# A nanobody against a putative addiction module antidote protein

The starting design is a nanobody (VHH) that rests its three CDR loops and part of its framework against a mostly helical surface of its target, a putative addiction module antidote protein. All interfaces here are computer models, and the effects on binding are predicted from them, not measured.

Target: MKIQLTEWDGSRYLQTREDVGLYLTACFTEGGSDAALLAQALDDIARSSGLAQLARESGIDAHELAQSLSPGGHPSFEAVLKLVNMLGLQFRIEPCAA

Starting nanobody: QVQLVESGGGSVQAGGSLRLSCAASGQTSGIIILGWFRQAPGKEREGVAALPTGSGNTYYADSVKGRFTVSLDNAKNTVYLQMNSLKPEDTALYYCAALAIVRGGSGSYRLYAYWGQGTQVTVSA

The predicted pose of the binder on its target:
């Protein structure tokens, strides 16, 4: 059962910066270091009103920020770090569980 | 894989109440958003309520705010939709839906949407 982009589009439920942060966190928590999943998640975030809110609150152009996260499905590490910092989050590197 | 099974639909008079249930099974730890959608005859399917599992925040369509409440029982992997003050325009087939991170056949993780079969709600004037 595949999602229909117009009906069940994850970006529609990312309405605040808190929503964006929790969505990104869940993707890392449940999906590990899967680059394809992260790219999909960032595309959802890029299209969301929650990202637009974050951009306005940070004094950054919302369109420019969204484009940095979803440029043909290949976001840069710098763009991801910027987003994480803007959300008030940080990466921690830990050993994988045995 | 995630399976969703709705129950609780039925017929009720305007002003009445119903509670829909949706039991989730399978790879439920990957569910990140649970929601309810509805489709009336001749209309497009529309989102009714959603609950991101991490925050517990709830989101509602304007047409149901103040009348419907979505909630989650994590212990039972069951999401509920309490529908109060029902109106004839609430008549529709109601679907439970989940957006979930699931390990695919290739071993990679993907975001998938899962849908129940739907439960009919009919509200008479």
């Amino acid at each position: 059962m595949k999602i229909q982009l117009t009906e069940w589009d994850g970006s529609r439920y990312l309405q605040t910066r808190e929503d964006v942060g929790l969505y990104l966190t869940a993707c890392f928590t449940e999906g590990g270091s899967d680059a394809a999943l992260l790219a999909q998640a960032l595309d959802d975030i890029a299209r969301s009103s929650g990202l637009a809110q974050l951009a306005r609150e940070s004094g950054i152009d919302a369109h420019e920020l969204a484009q940095s996260l979803s440029p043909g499905g290949h976001p840069s590490f710098e763009a991801v770090l910027k987003l994480v910092n803007m959300l008030g989050l940080q990466f921690r590197i830990e050993p994988c569980a045995a | 894989q995630v399976q969703l099974v709705e129950s609780g639909g039925g017929s009720v008079q305007a002003g009445g109440s119903l509670r829909l249930s949706c039991a989730a099974s399978g790879q439920t730890s990957g569910i990140i958003i649970l929601g309810w959608f509805r489709q009336a005859p001749g209309k497009e399917r529309e989102g009714v309520a959603a609950l991101p599992t991490g925050s517990g925040n709830t989101y509602y369509a304007d047409s149901v705010k103040g009348r419907f409440t979505v909630s989650l029982d994590n212990a039972k992997n069951t999401v509920y939709l309490q529908m109060n003050s029902l109106k004839p325009e609430d008549t529709a087939l109601y679907y439970c839906a989940a957006l979930a991170i699931v390990r695919g056949g290739s071993g990679s993780y993907r975001l998938y949407a899962y849908w129940g079969q739907g439960t009919q709600v009919t509200v008479s004037a």

Numbering runs sequentially along each chain, without an antibody scheme. Binder residues I33, F37, A97, L99, A113 and W115 surround target W8, while I33 and A50 meet target Y13. Further along CDR3, I101, Y109 and L111 lie against the target's stretch from C27 to Q40. Each variant is made from, and compared with, the working design, meaning the best so far.

## Around target W8 and along CDR3

What happens when G35M adds a side chain in CDR1?

The modelled interaction gets weaker. Glycine only grazes target W8, and with methionine the nanobody cannot be placed reliably. There may be too little room for a long side chain.

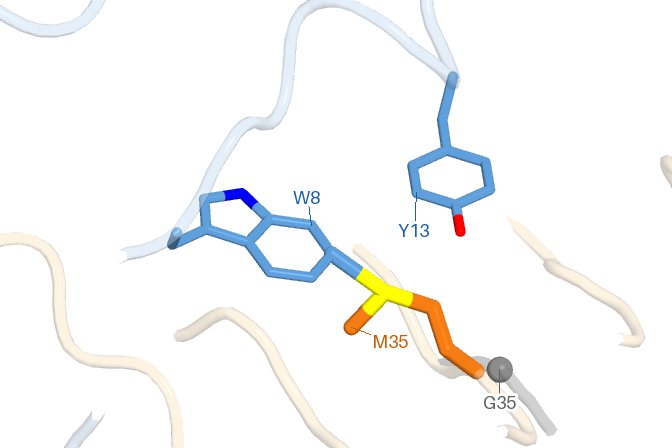
G35M beside target W8 and Y13, with the old side chain gray, the new one orange and target residues blue. The close-ups each come from a single predicted structure, whose polar contacts are dashed; some don't hold up in repeat predictions, and the text doesn't count them.

How does L99E, a charged replacement in CDR3, fare?

It is predicted to boost binding and enters the working design. Glutamate keeps leucine's packing against target W8 and adds a hydrogen bond to it, for which tryptophan's ring NH is a natural donor. That bond plausibly outweighs both the nearby negative charge of target D44 and the lost contact between binder Y59 and target Q15.

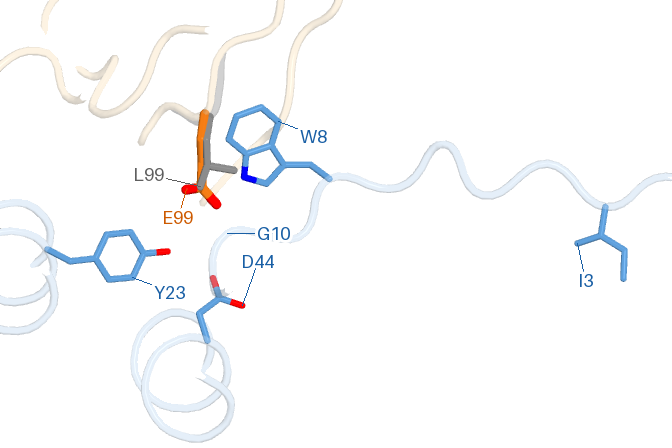
L99E among target I3, W8, G10, Y23 and D44.

Does I33F, an aromatic replacement in CDR1, make a difference?

Predicted binding is about the same, so I33 stays. Phenylalanine retains the contacts with target W8 and Y13 and also reaches Y23, but an extra contact need not bring a net gain.

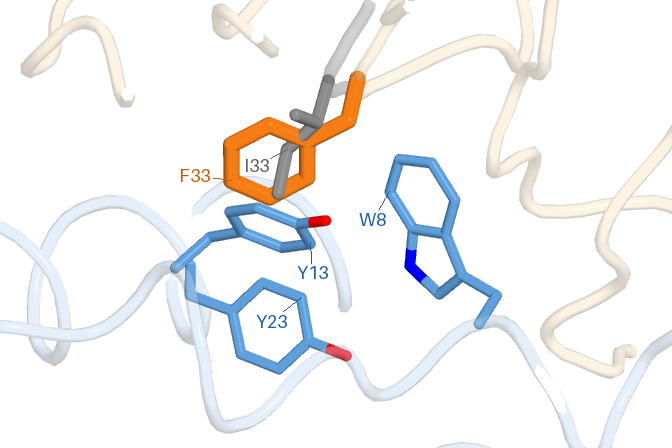
I33F with target W8, Y13 and Y23.

What follows from S108I in CDR3?

This replacement is predicted to diminish binding. Serine brushes target D34, and isoleucine brushes D34 and A36. Such light contacts explain little, although a nonpolar group may be poorly suited beside aspartate.

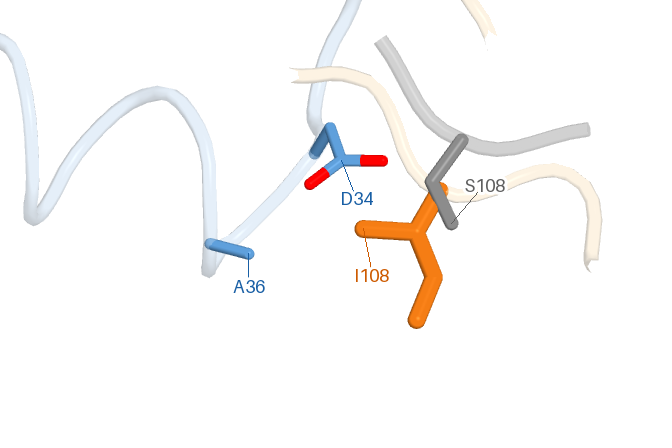
S108I near target D34 and A36.

What if E99D shortens the binder's acidic side chain?

The modelled interaction becomes much weaker, with no dependable bound arrangement. Aspartate may fall short of glutamate's hydrogen bond to target W8 while also lacking the nonpolar surface that leucine offers.

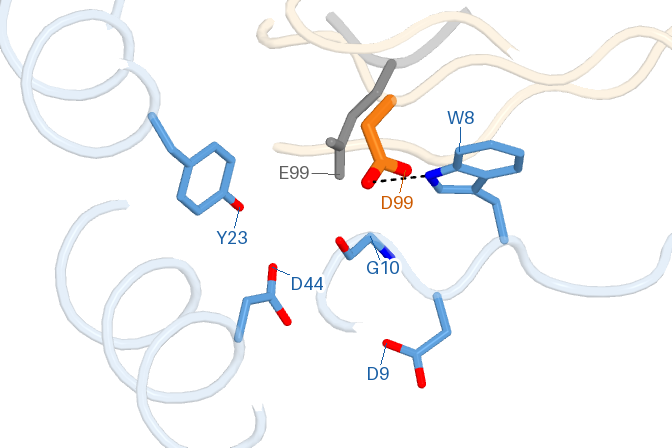
E99D with target W8, D9, G10, Y23 and D44.

How does the interface respond to I101K in CDR3?

Computed binding hardly changes, and I101 is retained. Isoleucine lies against target C27, E30 and L37. Lysine still packs against C27 and L37, and hydrogen-bonds to the target backbone at A26, C27, T29 and E30. Its long carbon chain seems to stand in for isoleucine.

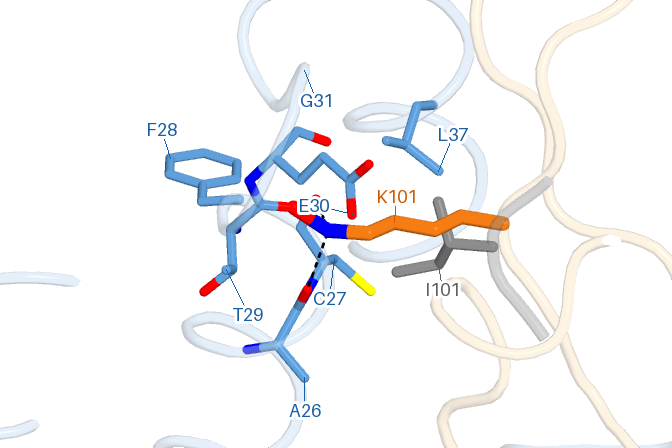
I101K beside target A26 through G31 and L37.

And I101N at the same position?

Asparagine is predicted to diminish binding sharply. No trustworthy placement emerges, so its contacts are unknown. Comparison with isoleucine and lysine suggests that target C27 and L37 need more hydrocarbon than this short polar residue supplies.

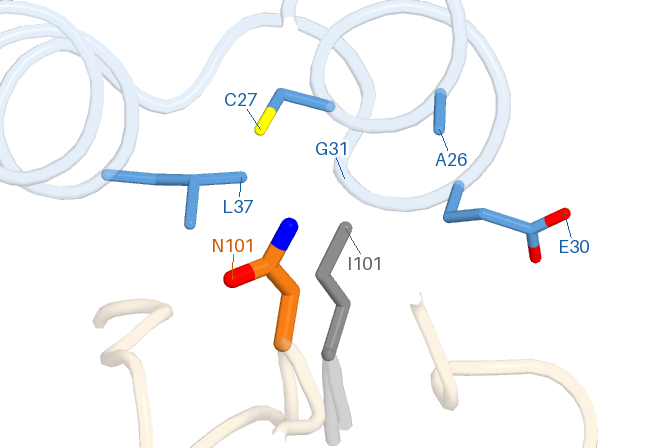
I101N with target A26, C27, E30, G31 and L37.

What comes of combining A50F+E99R+L111I?

The modelled interaction gets far weaker, and the nanobody's position becomes uncertain. In the working design, A50 meets target Y13, E99 bonds to target W8, and L111 rests on target L37, Q40 and A41, with a backbone hydrogen bond to Q40. All three sites change together, so no single replacement can be blamed.

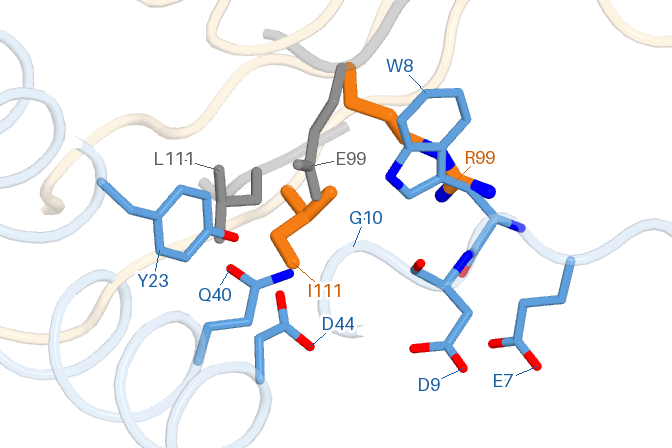
L111I and E99R, laid onto the earlier design's pose, with target residues including W8, Y23, Q40 and D44.

## Beside target E30 and D34

What does S29R do in CDR1?

It leaves predicted binding essentially unchanged and is not kept. Serine and arginine both merely skim target E30. Having an opposite charge nearby does not guarantee a salt bridge.

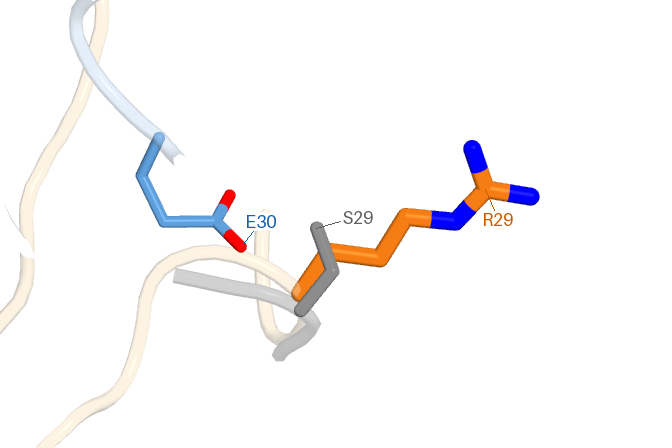
S29R near target E30.

How does arginine fare in CDR3, as Y109R?

Here the modelled interaction weakens. Tyrosine lies across target E30, G31 and D34. Arginine keeps the backbone hydrogen bond to D34 and adds a bond to the backbone of E30, but packs only against G31. Binder I33 also loses contact with target Y13, and the new bond apparently cannot offset these losses.

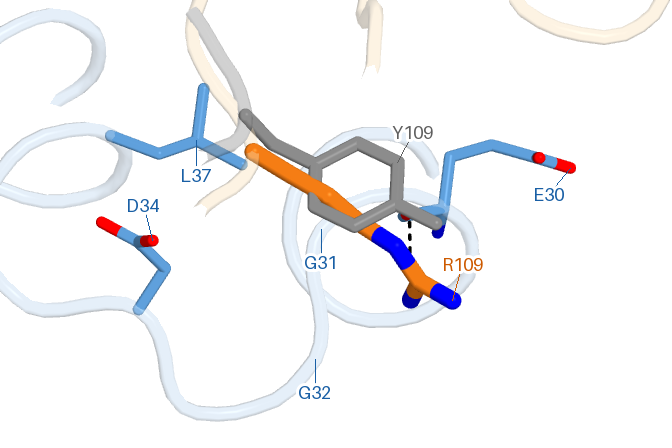
Y109R with target E30, G31, G32, D34 and L37.

## The target's aromatic residues

What is the effect of Y59D in CDR2?

It is predicted to diminish binding greatly. Tyrosine rests against target Y13 in the working design, whereas the aspartate variant has no reliable fit. Removing a ring and adding negative charge to face an acidic target could both contribute.

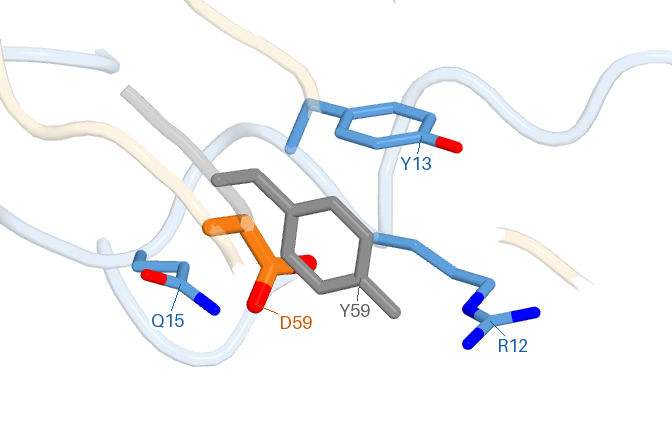
Y59D beside target R12, Y13 and Q15.

What if E99V makes binder position 99 nonpolar again?

A much weaker modelled interaction results, without a convincing bound structure. Valine cannot form glutamate's side-chain hydrogen bond to target W8. Being shorter than leucine and branched nearer the backbone, it probably cannot reproduce the original packing either.

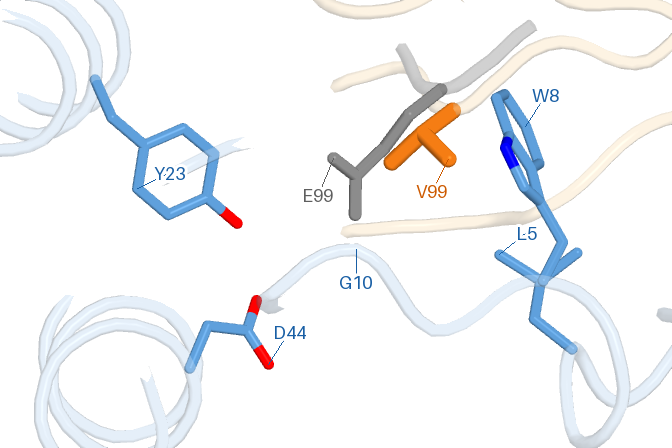
E99V among target L5, W8, G10, Y23 and D44.

How does A50V, a small enlargement in CDR2, turn out?

The modelled interaction gets stronger, and V50 is carried forward. Like alanine, valine touches target Y13, and it may fill the space there more snugly. Binder F37 now reaches Y13 too, and binder Y59 regains contact with target Q15.

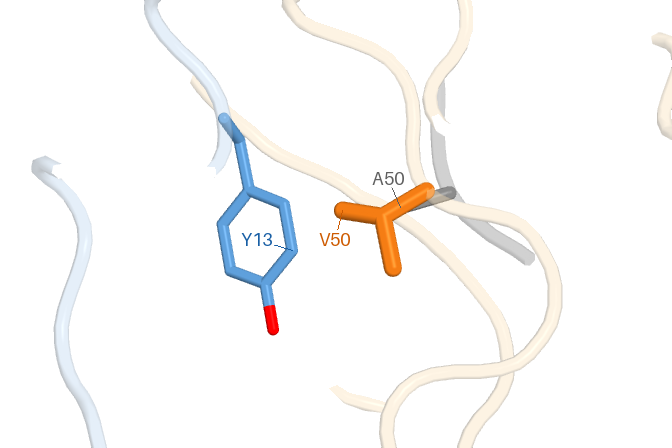
A50V against target Y13.

Does it matter when I32L shifts a side-chain branch in CDR1?

Leucine is predicted to boost binding and joins the working design. Both residues sit against target Y23, so the contacts do not explain the gain. Leucine's shape may simply suit the ring better.

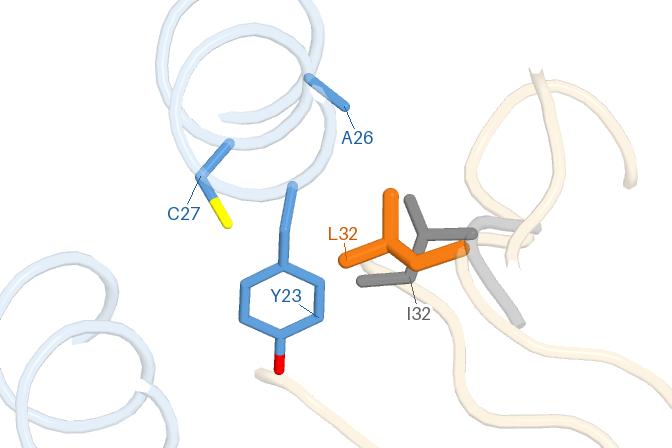
I32L with target Y23, A26 and C27.

## The loops facing target E30 to Q40

What happens with S29N+Y109T+Y112T?

Together they strengthen the modelled interaction, and all three are kept. N29, like serine, only grazes target E30. T109 gives up tyrosine's packing against target G31, D34 and L37, but keeps the backbone hydrogen bond to D34 and adds another bond to it, a role that suits threonine's hydroxyl. Y112 brushes target L5, whereas T112 has no consistent partner.

CDR2 contacts change as well: P52 meets target D19, S55 meets target E18, and N57 trades a backbone hydrogen bond to target Q15 for a bond to E18. The gain cannot be assigned to any one replacement.

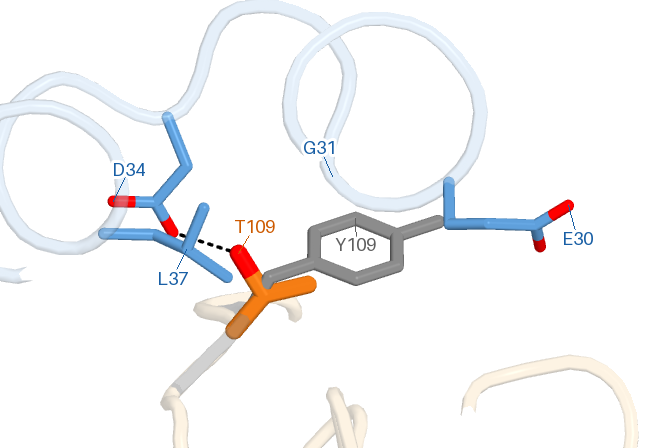
Y109T with target E30, G31, D34 and L37.

What results when R110I removes a charge from CDR3?

Isoleucine is predicted to diminish binding, so R110 stays. Either residue scarcely reaches target L37, but binder T109 loses its backbone bond to target D34, and binder S55 loses its packing against target E18 and D19. Arginine may help indirectly, through loop shape or attraction to the acidic target.

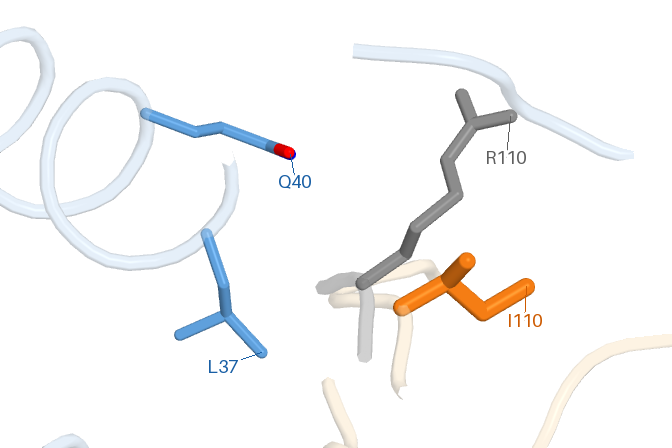
R110I near target L37 and Q40.

## The whole interface

The best design carries S29N+I32L+A50V+L99E+Y109T+Y112T. Its modelled interaction is far stronger than the starting design's, and its interface is predicted with confidence.

Final nanobody: QVQLVESGGGSVQAGGSLRLSCAASGQTNGILILGWFRQAPGKEREGVAVLPTGSGNTYYADSVKGRFTVSLDNAKNTVYLQMNSLKPEDTALYYCAAEAIVRGGSGSTRLTAYWGQGTQVTVSA

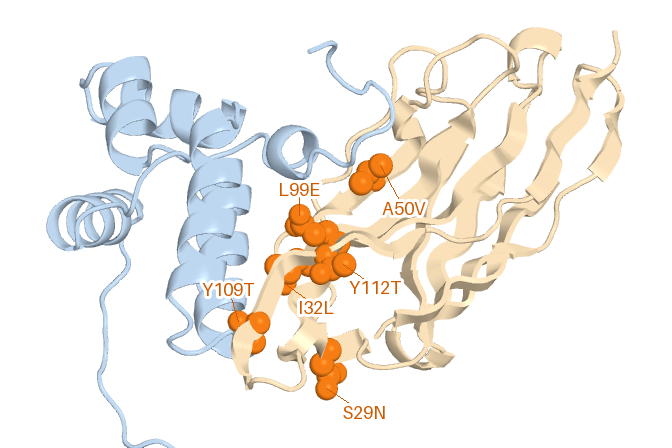
The final complex, with the target pale blue, the binder pale orange and side chains that differ from the start as orange spheres.

The predictions favor a binder that encloses target W8 with I33, F37, A97, A113 and W115, plus glutamate at 99, which in the final model hydrogen-bonds to target W8 and Y23. They also favor valine at 50 and tyrosine at 59 against target Y13, and leucine at 32 against target Y23. Binder position 101 needs enough hydrocarbon to cover target C27 and L37, with L111 packing nearby.

Around this core, the favored design meets the target's acids with small polar side chains: S55 and N57 at target E18 and D19, and T109 at target D34, though none is tested alone.

On the binder, the predictions argue against aspartate or valine at 99, asparagine at 101, aspartate at 59 and the combination A50F+E99R+L111I. Less severely, they disfavor methionine at 35, arginine at 109 and isoleucine at 108 or 110.